Antibody variants against an ArsR family regulator

How does an antibody grip a surface where acidic and basic side chains lie among nonpolar ones? Covering nonpolar groups is generally favorable, but a charge stripped of water needs a suitable partner. This is the problem posed by a site spanning helices, strands and loops on an ArsR family transcriptional regulator from Akkermansia.

Target sequence: MNRSAEIRLAILRDLAHVPDGLLRRDTDIRCRVQLQIVPSPSRAEIEAELKELDALRLITGISNKVTGEMRWRITDAGQAELSNQ

Starting antibody Fv: VH: QVQLVESGGGVVRPGRSLRLSCAASGFTFSDYGMNWVRQAPGKGLEWVAYISTGSKLIYYRDSVKGRFTISRDDSKNTLYLQMNSLRTEDTAVYYCARQVLKLGPPYSKEDYLDVWGLGTTVTVSS VL: DIVMTQSPLSLSVTPGEPASISCRSSQSLQSSIRKSPLDWYLQKPGHSPQLLIYLLSKRFSGVPDRFSGSGSGTEYTLKISRVEAEDVGVYYCMQPFRRPDTFGQGTKLEIK

The predicted pose of the binder on its target:
């Protein structure tokens, strides 16, 4: 499994545990993913993979109006993708 | 009244540039993601580009990636499309369209284009 | 890319008669028991597109109840129970399930 795919899978797994209707903060995802992958991915690597997952509509990102911080939720398509792994 | 009005279209030769603008009124522009959708003469609709609230997520169709740049100025309620290295196949009417994205409980996601502009015509010919 | 294929491409209808437009996707738009995210747009002659139906079957504000949407998996249908003169134009299905967002090629509705 290449590094990009490993990071994307970790993101999907993390978000799959979030109850439906709730969103996980960008910083929380980053911290959890960084603990799971060796060598630890940079912030830039994780942000690139979040963008790619959103581009594929496997996750949905929304920015906080005041702070600009992104929050994320897995989609039905993302759950289906994870089940195929 | 909610309204989107495009401008900046014209007739240009291949390889040249144009910048399209989309002026928004009647709603809080900064609360919505925005799209460009085009329609070649006698053809159907084709999605071109998307920009999220806060410009945090930006996506392009593959055929325009690297040539077109979508941007927004929330202080001016204006969406932009910078089109560089124009090709004849870019000839189309270009629409801006407002994205509605609502995440609701428990199994609800609404994702659609509810307001469309009038369109501006881009013709790329030698 | 998910290819959306509409049929028929052209439809000529006597006023007051029903019309049915089909849309087939190259892959399923459905990953759970939830409704598929599929939209329908109408482009009247000389106008920009307007939203008719979103999230498979929900009518957008101001859309008459003679319009209805249904389907699942790879097969979707827009029905007009009684066609009226103002219904003329080109109908597009669109999937917002996976990027890039893609439209069908359009179905032109005309009055006989």
């Amino acid at each position: 499994m290449n590094r990009s795919a490993e990071i994307r899978l970790a993101i999907l797994r993390d978000l799959a545990h979030v109850p439906d209707g709730l969103l996980r903060r960008d910083t929380d995802i980053r911290c959890r993913v960084q603990l799971q992958i060796v060598p630890s991915p940079s912030r830039a690597e994780i942000e690139a993979e979040l963008k790619e997952l959103d581009a594929l509509r496997l996750i949905t990102g929304i920015s906080n109006k005041v702070t600009g911080e992104m929050r994320w939720r897995i989609t039905d398509a993302g759950q289906a993708e994870l089940s195929n792994q | 009244q909610v309204q989107l009005v495009e401008s900046g279209g014209g007739v240009v030769r291949p390889g040249r540039s144009l910048r399209l603008s989309c002026a928004a009124s009647g709603f809080t522009f900064s609360d919505y993601g925005m799209n460009w959708v085009r329609q070649a003469p006698g053809k159907g609709l084709e999605w071109v580009a998307y920009i999220s609230t806060g410009s945090k997520l930006i996506y392009y169709r593959d055929s325009v990636k690297g040539r077109f740049t979508i941007s927004r100025d929330d202080s001016k309620n204006t969406l932009y499309l910078q089109m560089n290295s124009l090709r004849t196949e870019d000839t189309a009417v270009y629409y801006c369209a407002r994205q509605v994205l609502k995440l609701g409980p428990p199994y609800s996601k609404e994702d659609y284009l509810d307001v469309w502009g009038l369109g501006t015509t881009v013709t790329v010919s030698s | 890319d998910i290819v959306m294929t509409q049929s028929p491409l052209s439809l000529s209808v006597t006023p007051g008669e029903p019309a049915s437009i089909s849309c087939r996707s190259s892959q399923s738009l459905q990953s759970s028991i939830r409704k598929s995210p599929l939209d329908w747009y109408l482009q009247k002659p000389g106008h920009s597109p307007q939203l008719l139906i979103y999230l498979l079957s929900k009518r957008f504000s101001g859309v008459p109840d003679r319009f209805s949407g249904s389907g699942s998996g790879t097969e979707y249908t827009l029905k007009i129970s009684r066609v009226e003169a103002e219904d003329v134009g080109v109908y597009y299905c669109m999937q917002p399930f996976r990027r890039p967002d893609t439209f069908g090629q359009g179905t032109k509705l005309e009055i006989k």

Nothing here is measured; all structures and outcomes are computed predictions. HC and LC mark the antibody's heavy and light chains, each numbered sequentially, and residues without either label belong to the target. Each variant is ranked against the running best, initially the starting design.

Problem. Would you expect HC L103M, in CDR-H3, to loosen the antibody's hold on the target?

Solution. Yes, the predicted hold loosens, so leucine stays. Leucine rests against the target's strand residues T60, I62 and R73. Methionine keeps these neighbors and reaches L23 too, while LC S31 and LC S32 lose hydrogen bonds to D76. Extra reach brings no net benefit, perhaps because a flexible, unbranched side chain fits this patch less well.

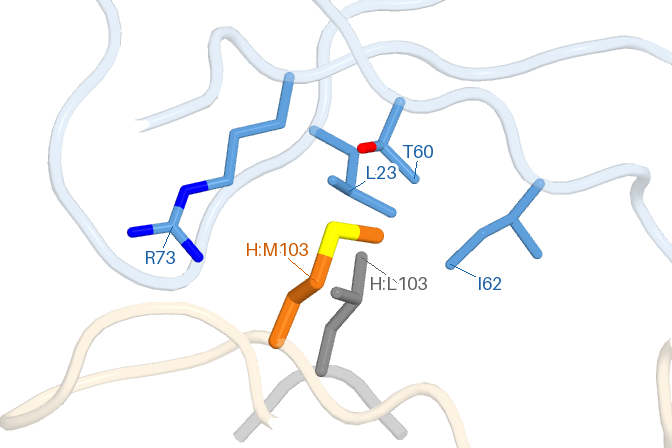
HC L103M, with the old side chain in gray, the new one in orange and target residues L23, T60, I62 and R73 in blue. Only one of the repeated predictions is pictured each time, with dashes for its possible hydrogen bonds; only those that persist from model to model count as bonds in the text.

Problem. Is binding diminished in the variant combining HC Y59L, in CDR-H2, with HC L103G?

Solution. Yes, predicted binding is greatly diminished, and neither mutation is kept. HC Y59 lies along a target helix, hydrogen bonding to D54 and the backbone of K51 and A55. Leucine has no hydroxyl for such bonds, and glycine at HC 103 removes the side chain covering the strand patch. The variant cannot be placed reliably on the target, and either change could be responsible.

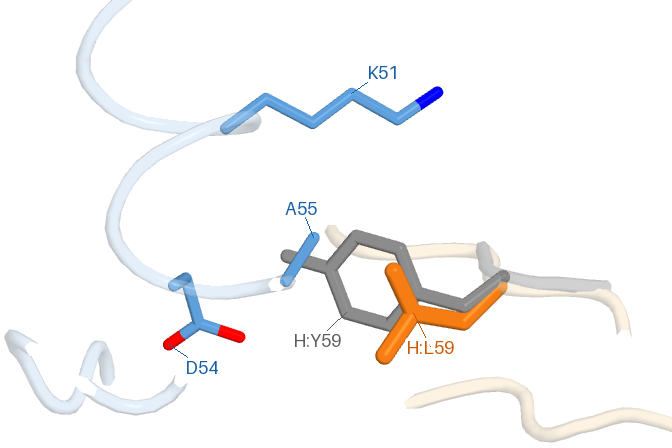
HC Y59L, overlaid on the earlier design's pose beside target residues K51, D54 and A55.

Problem. What is the effect on binding of HC Y59V with HC Q99I?

Solution. Negative, and strongly so in the prediction. Valine lacks the ring and hydroxyl that tyrosine presents to the helix, while HC Q99, in CDR-H3, only grazes R57 before mutation. No dependable arrangement of the complex emerges. The lost tyrosine is a plausible cause, though it is not tested alone. The running best stands.

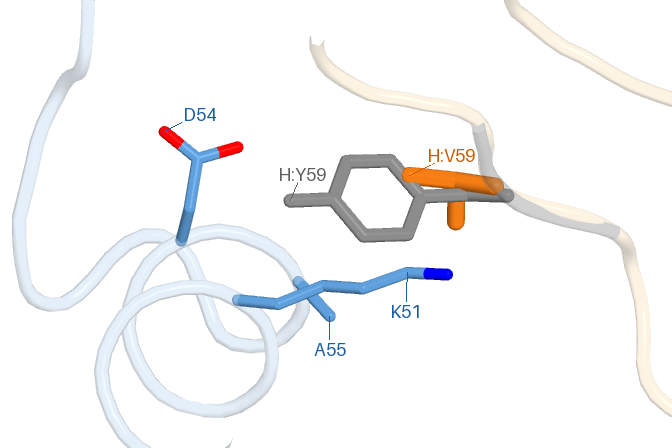
HC Y59V, overlaid on the earlier design's pose near target residues K51, D54 and A55.

Problem. Does LC R98Q, in CDR-L3, give the target a stronger partner than the running best?

Solution. No, a roughly equivalent one is predicted, and it is not adopted. Arginine leans on L58, whereas glutamine leans on L56. Elsewhere, HC Y107 gains contact with I74, D76 and Q79, while HC Y59 loses some contact with the helix. These shifts may cancel, and the positive charge at LC 98 appears dispensable.

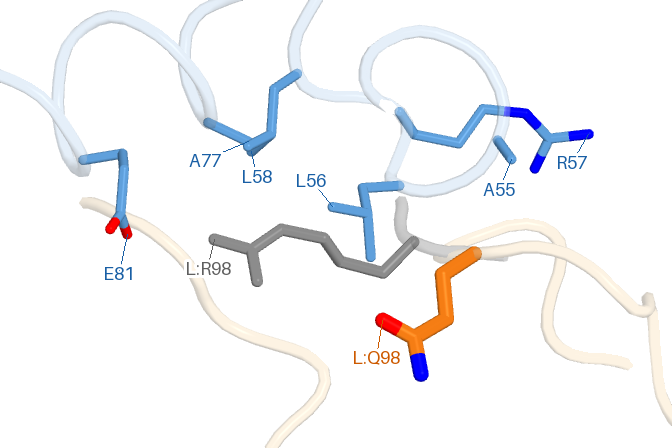
LC R98Q among target residues including L56, R57 and L58.

Problem. Would you expect LC P96R, also in CDR-L3, to loosen the hold?

Solution. Yes, the modelled hold loosens, and proline remains. Its backbone hydrogen bonds to R57. The mutation loses that bond and sets a positive charge close to R57, which already pairs with HC D111 and LC D101. Repulsion is a likely explanation, although HC L57 and HC L103 also lose some packing.

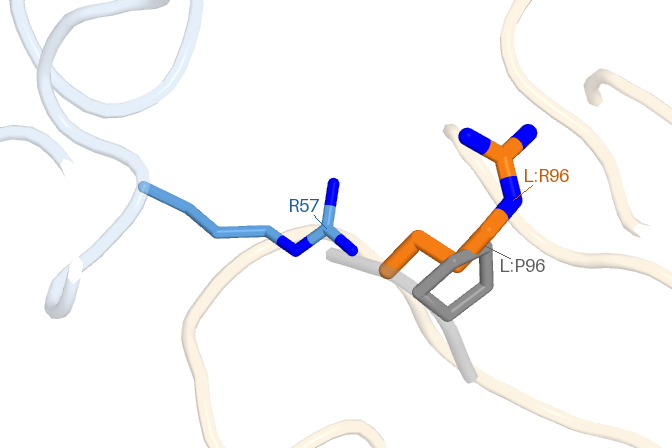
LC P96R beside target residue R57.

Problem. Is binding diminished in the variant carrying LC R98P and LC R99Y?

Solution. Yes, it is predicted to fall sharply, and both arginines stay. LC R98 touches L58, and LC R99 lies against A55 and R57 despite the like charge. The variant has no trustworthy modelled placement, so its contacts are unknown. Proline may distort CDR-L3 or tyrosine may fit poorly, but the pair cannot separate these possibilities.

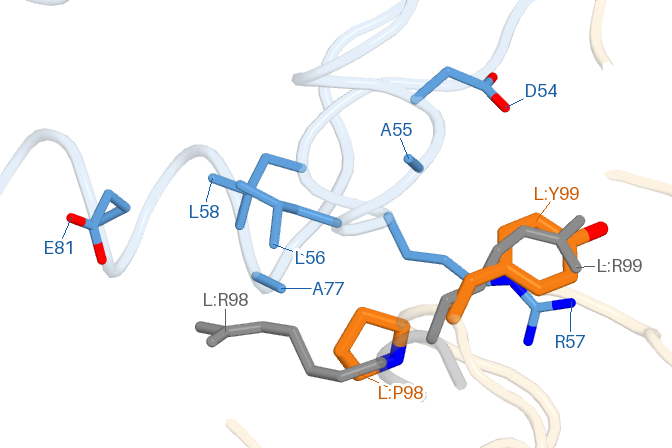
LC R98P and LC R99Y, overlaid on the earlier design's pose near target residues including A55, L56, R57 and L58.

Problem. What is the effect of HC L103R on binding?

Solution. Negative, by a large computed margin, so leucine is retained. Arginine would bring a long, charged side chain to the patch formed by T60, I62 and the positive R73. No reliable complex is obtained, but charge burial and repulsion are reasonable suspects. Together with the methionine result, this suggests a preference for leucine's compact, nonpolar shape.

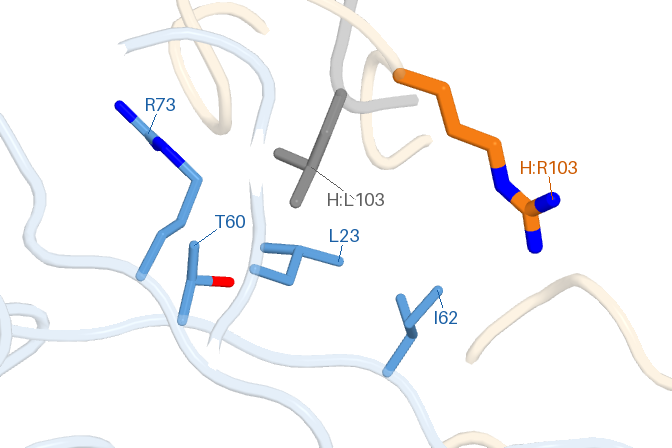
HC L103R with target residues L23, T60, I62 and R73.

Problem. Can you check whether HC Y107W with LC S32F makes a stronger partner than the running best?

Solution. It makes about an equal one in the prediction, and neither mutation carries forward. In CDR-H3, tryptophan keeps tyrosine's contact with D20 and adds Q79. In CDR-L1, phenylalanine replaces serine's hydrogen bond to D76 with packing, and the salt bridge from LC R34 to D76 disappears. Added aromatic surface may just offset the lost polar interactions.

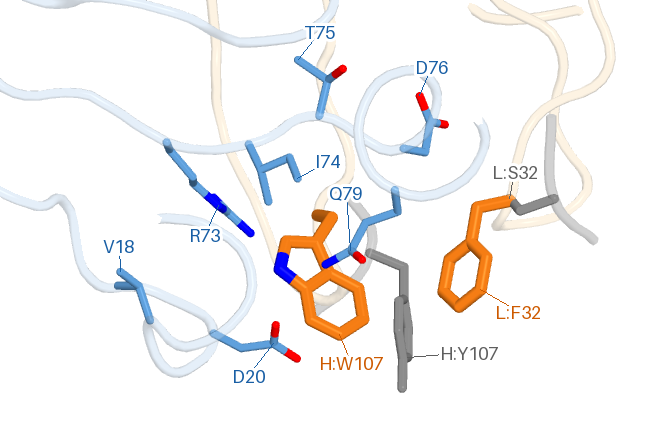
HC Y107W and LC S32F near target residues including D20, D76 and Q79, with the old binder overlaid on the new pose.

Problem. Would you expect HC T53I, in CDR-H2, to loosen the hold?

Solution. No, the predicted hold is essentially unchanged. Threonine hydrogen bonds to the strand residue S63, which isoleucine, lacking a hydroxyl, merely brushes. That bond seems to contribute little, perhaps because water can replace it. Threonine stays in the running best.

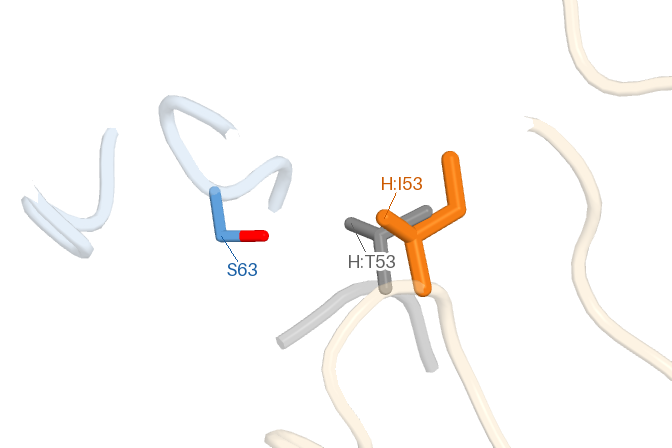
HC T53I beside target residue S63.

Problem. Is binding diminished in the HC P106K variant?

Solution. No, predicted binding is enhanced, and this becomes the running best. Proline, in CDR-H3, hardly reaches the loop residue D20, whereas lysine hydrogen bonds to it through its own backbone. Neighboring HC Y107 settles against I74 and Q79, and HC L103 reaches L23. Replacing proline frees a backbone NH and relaxes the loop's geometry, which may matter more than the charge, since no salt bridge to D20 appears.

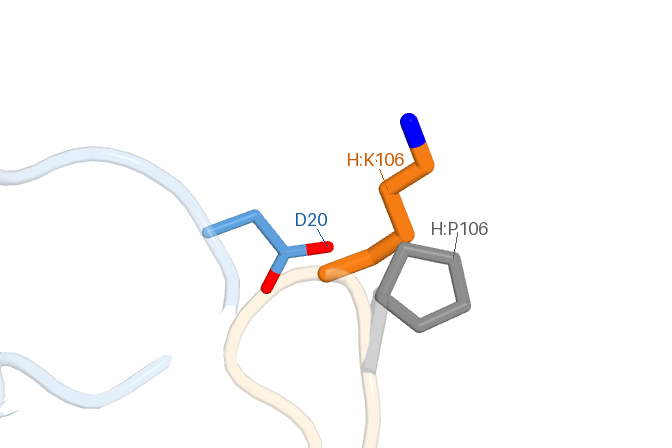
HC P106K beside target residue D20, with the old binder overlaid on the new pose.

Problem. How does HC D111E, in CDR-H3, affect binding?

Solution. Positively, according to the prediction, and it joins HC P106K in the running best. Both acids form a salt bridge with R57. The new contacts lie elsewhere: the HC I58 backbone hydrogen bonds to K51, HC Y59 packs against K51, and HC K109 against T60. Glutamate's extra methylene may preserve the charge pair while letting the antibody sit more comfortably.

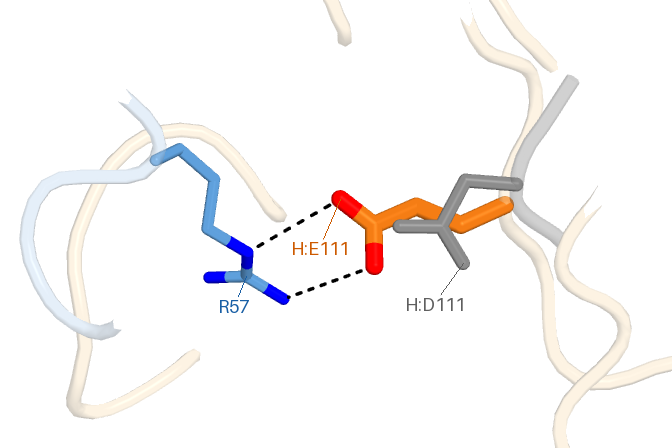
HC D111E beside target residue R57.

Problem. Does HC L57S, in CDR-H2, give the target a stronger partner than the running best?

Solution. No, a far weaker one is predicted, and leucine stays. It nestles between K51 and D54 on the helix and M70 and W72 on a strand. Serine offers only a hydrogen bond to D54, and HC L101, HC L103 and HC K109 lose contacts with T60. The leucine seems to be a hydrophobic anchor that also helps seat CDR-H3.

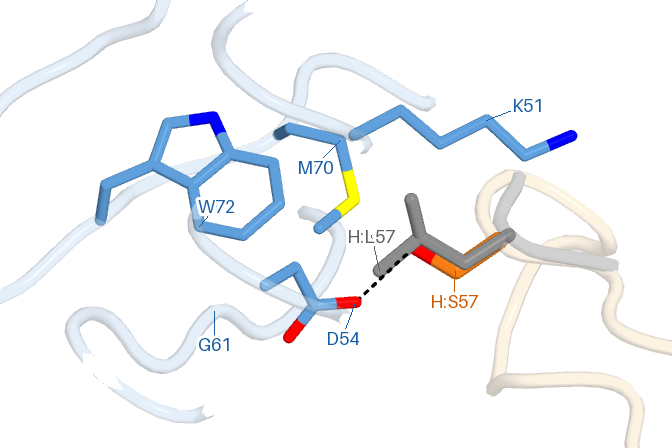
HC L57S among target residues K51, D54, G61, M70 and W72.

Problem. Would you expect HC K56R, in CDR-H2, to loosen the hold?

Solution. No, the computed hold is about the same, and lysine is kept. Both residues hydrogen bond to the G68 backbone and lie against M70. Arginine gives up packing against G68, and HC Y107 against D76, at little apparent cost. Either long, basic side chain seems adequate.

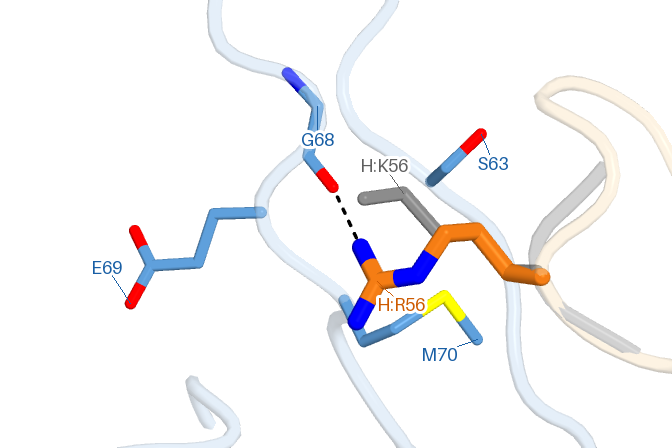
HC K56R with target residues S63, G68, E69 and M70.

Problem. Is binding diminished in the variant pairing HC T53V with HC K56N?

Solution. No, it is predicted to stay about level, and the running best stands. Valine loses threonine's hydrogen bond to S63 and only skims S63 and K65. Asparagine gives up G68 but keeps M70 and bonds to S63 itself. It may compensate, although HC T53I suggests there is little to compensate for.

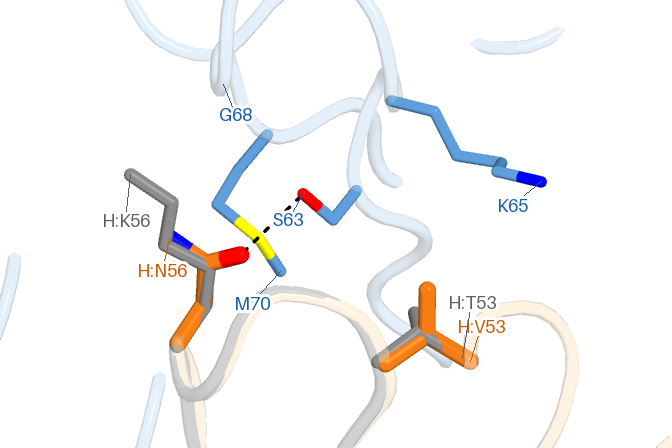
HC T53V and HC K56N with target residues S63, K65, G68 and M70.

Problem. What is the effect of LC S31I with LC P96L on binding?

Solution. Positive, as modelled, and both mutations are kept. In the running best, LC S31 only grazes A77 and A80, whereas isoleucine packs against the helix at D76 and A77. LC K35 replaces LC R34 as the salt bridge partner of D76, and HC Y107 gains a hydrogen bond to the D20 backbone. Leucine at LC 96 loses the backbone bond to R57, as arginine did, but brings no charge, and HC E111 now packs against R57. Better packing may explain the gain, though neither mutation can be credited alone.

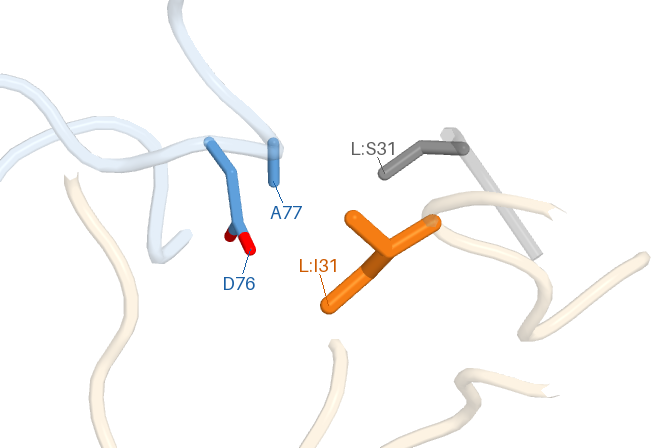
LC S31I beside target residues D76 and A77.

The best design overall carries HC P106K, HC D111E, LC S31I and LC P96L, and its predicted binding ranks far above that of the start.

Its sequence: VH: QVQLVESGGGVVRPGRSLRLSCAASGFTFSDYGMNWVRQAPGKGLEWVAYISTGSKLIYYRDSVKGRFTISRDDSKNTLYLQMNSLRTEDTAVYYCARQVLKLGPKYSKEEYLDVWGLGTTVTVSS VL: DIVMTQSPLSLSVTPGEPASISCRSSQSLQISIRKSPLDWYLQKPGHSPQLLIYLLSKRFSGVPDRFSGSGSGTEYTLKISRVEAEDVGVYYCMQLFRRPDTFGQGTKLEIK

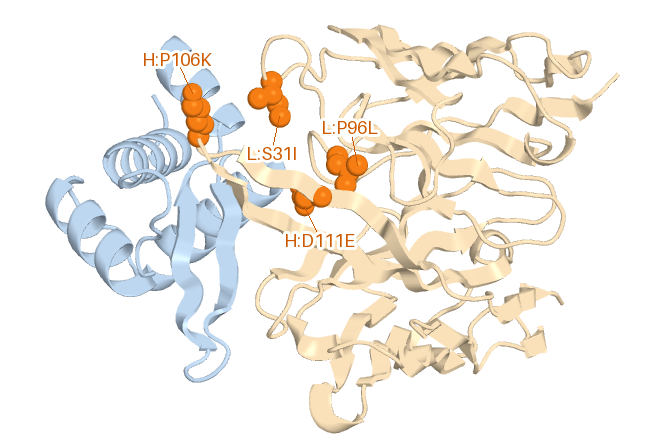
The whole final complex, with the target in pale blue, the antibody in pale orange and side chains that differ from the start as orange spheres.

What does this target want from a binder? The predictions favor leucine at HC 57, against M70 and W72, and at HC 103, against T60, I62 and R73. They also support tyrosine at HC 59 along the helix, though its replacements all come paired with other mutations. Around R57 they favor acidic partners, with glutamate over aspartate at HC 111, and near D20 a residue at HC 106 whose backbone can donate a hydrogen bond. Isoleucine at LC 31 and leucine at LC 96 are favored as a pair. HC 53 and HC 56 tolerate the changes tried, and LC 98 accepts glutamine.

The predictions argue against a small polar residue at HC 57, methionine or arginine at HC 103, a positive charge at LC 96, and the combination of proline at LC 98 with tyrosine at LC 99.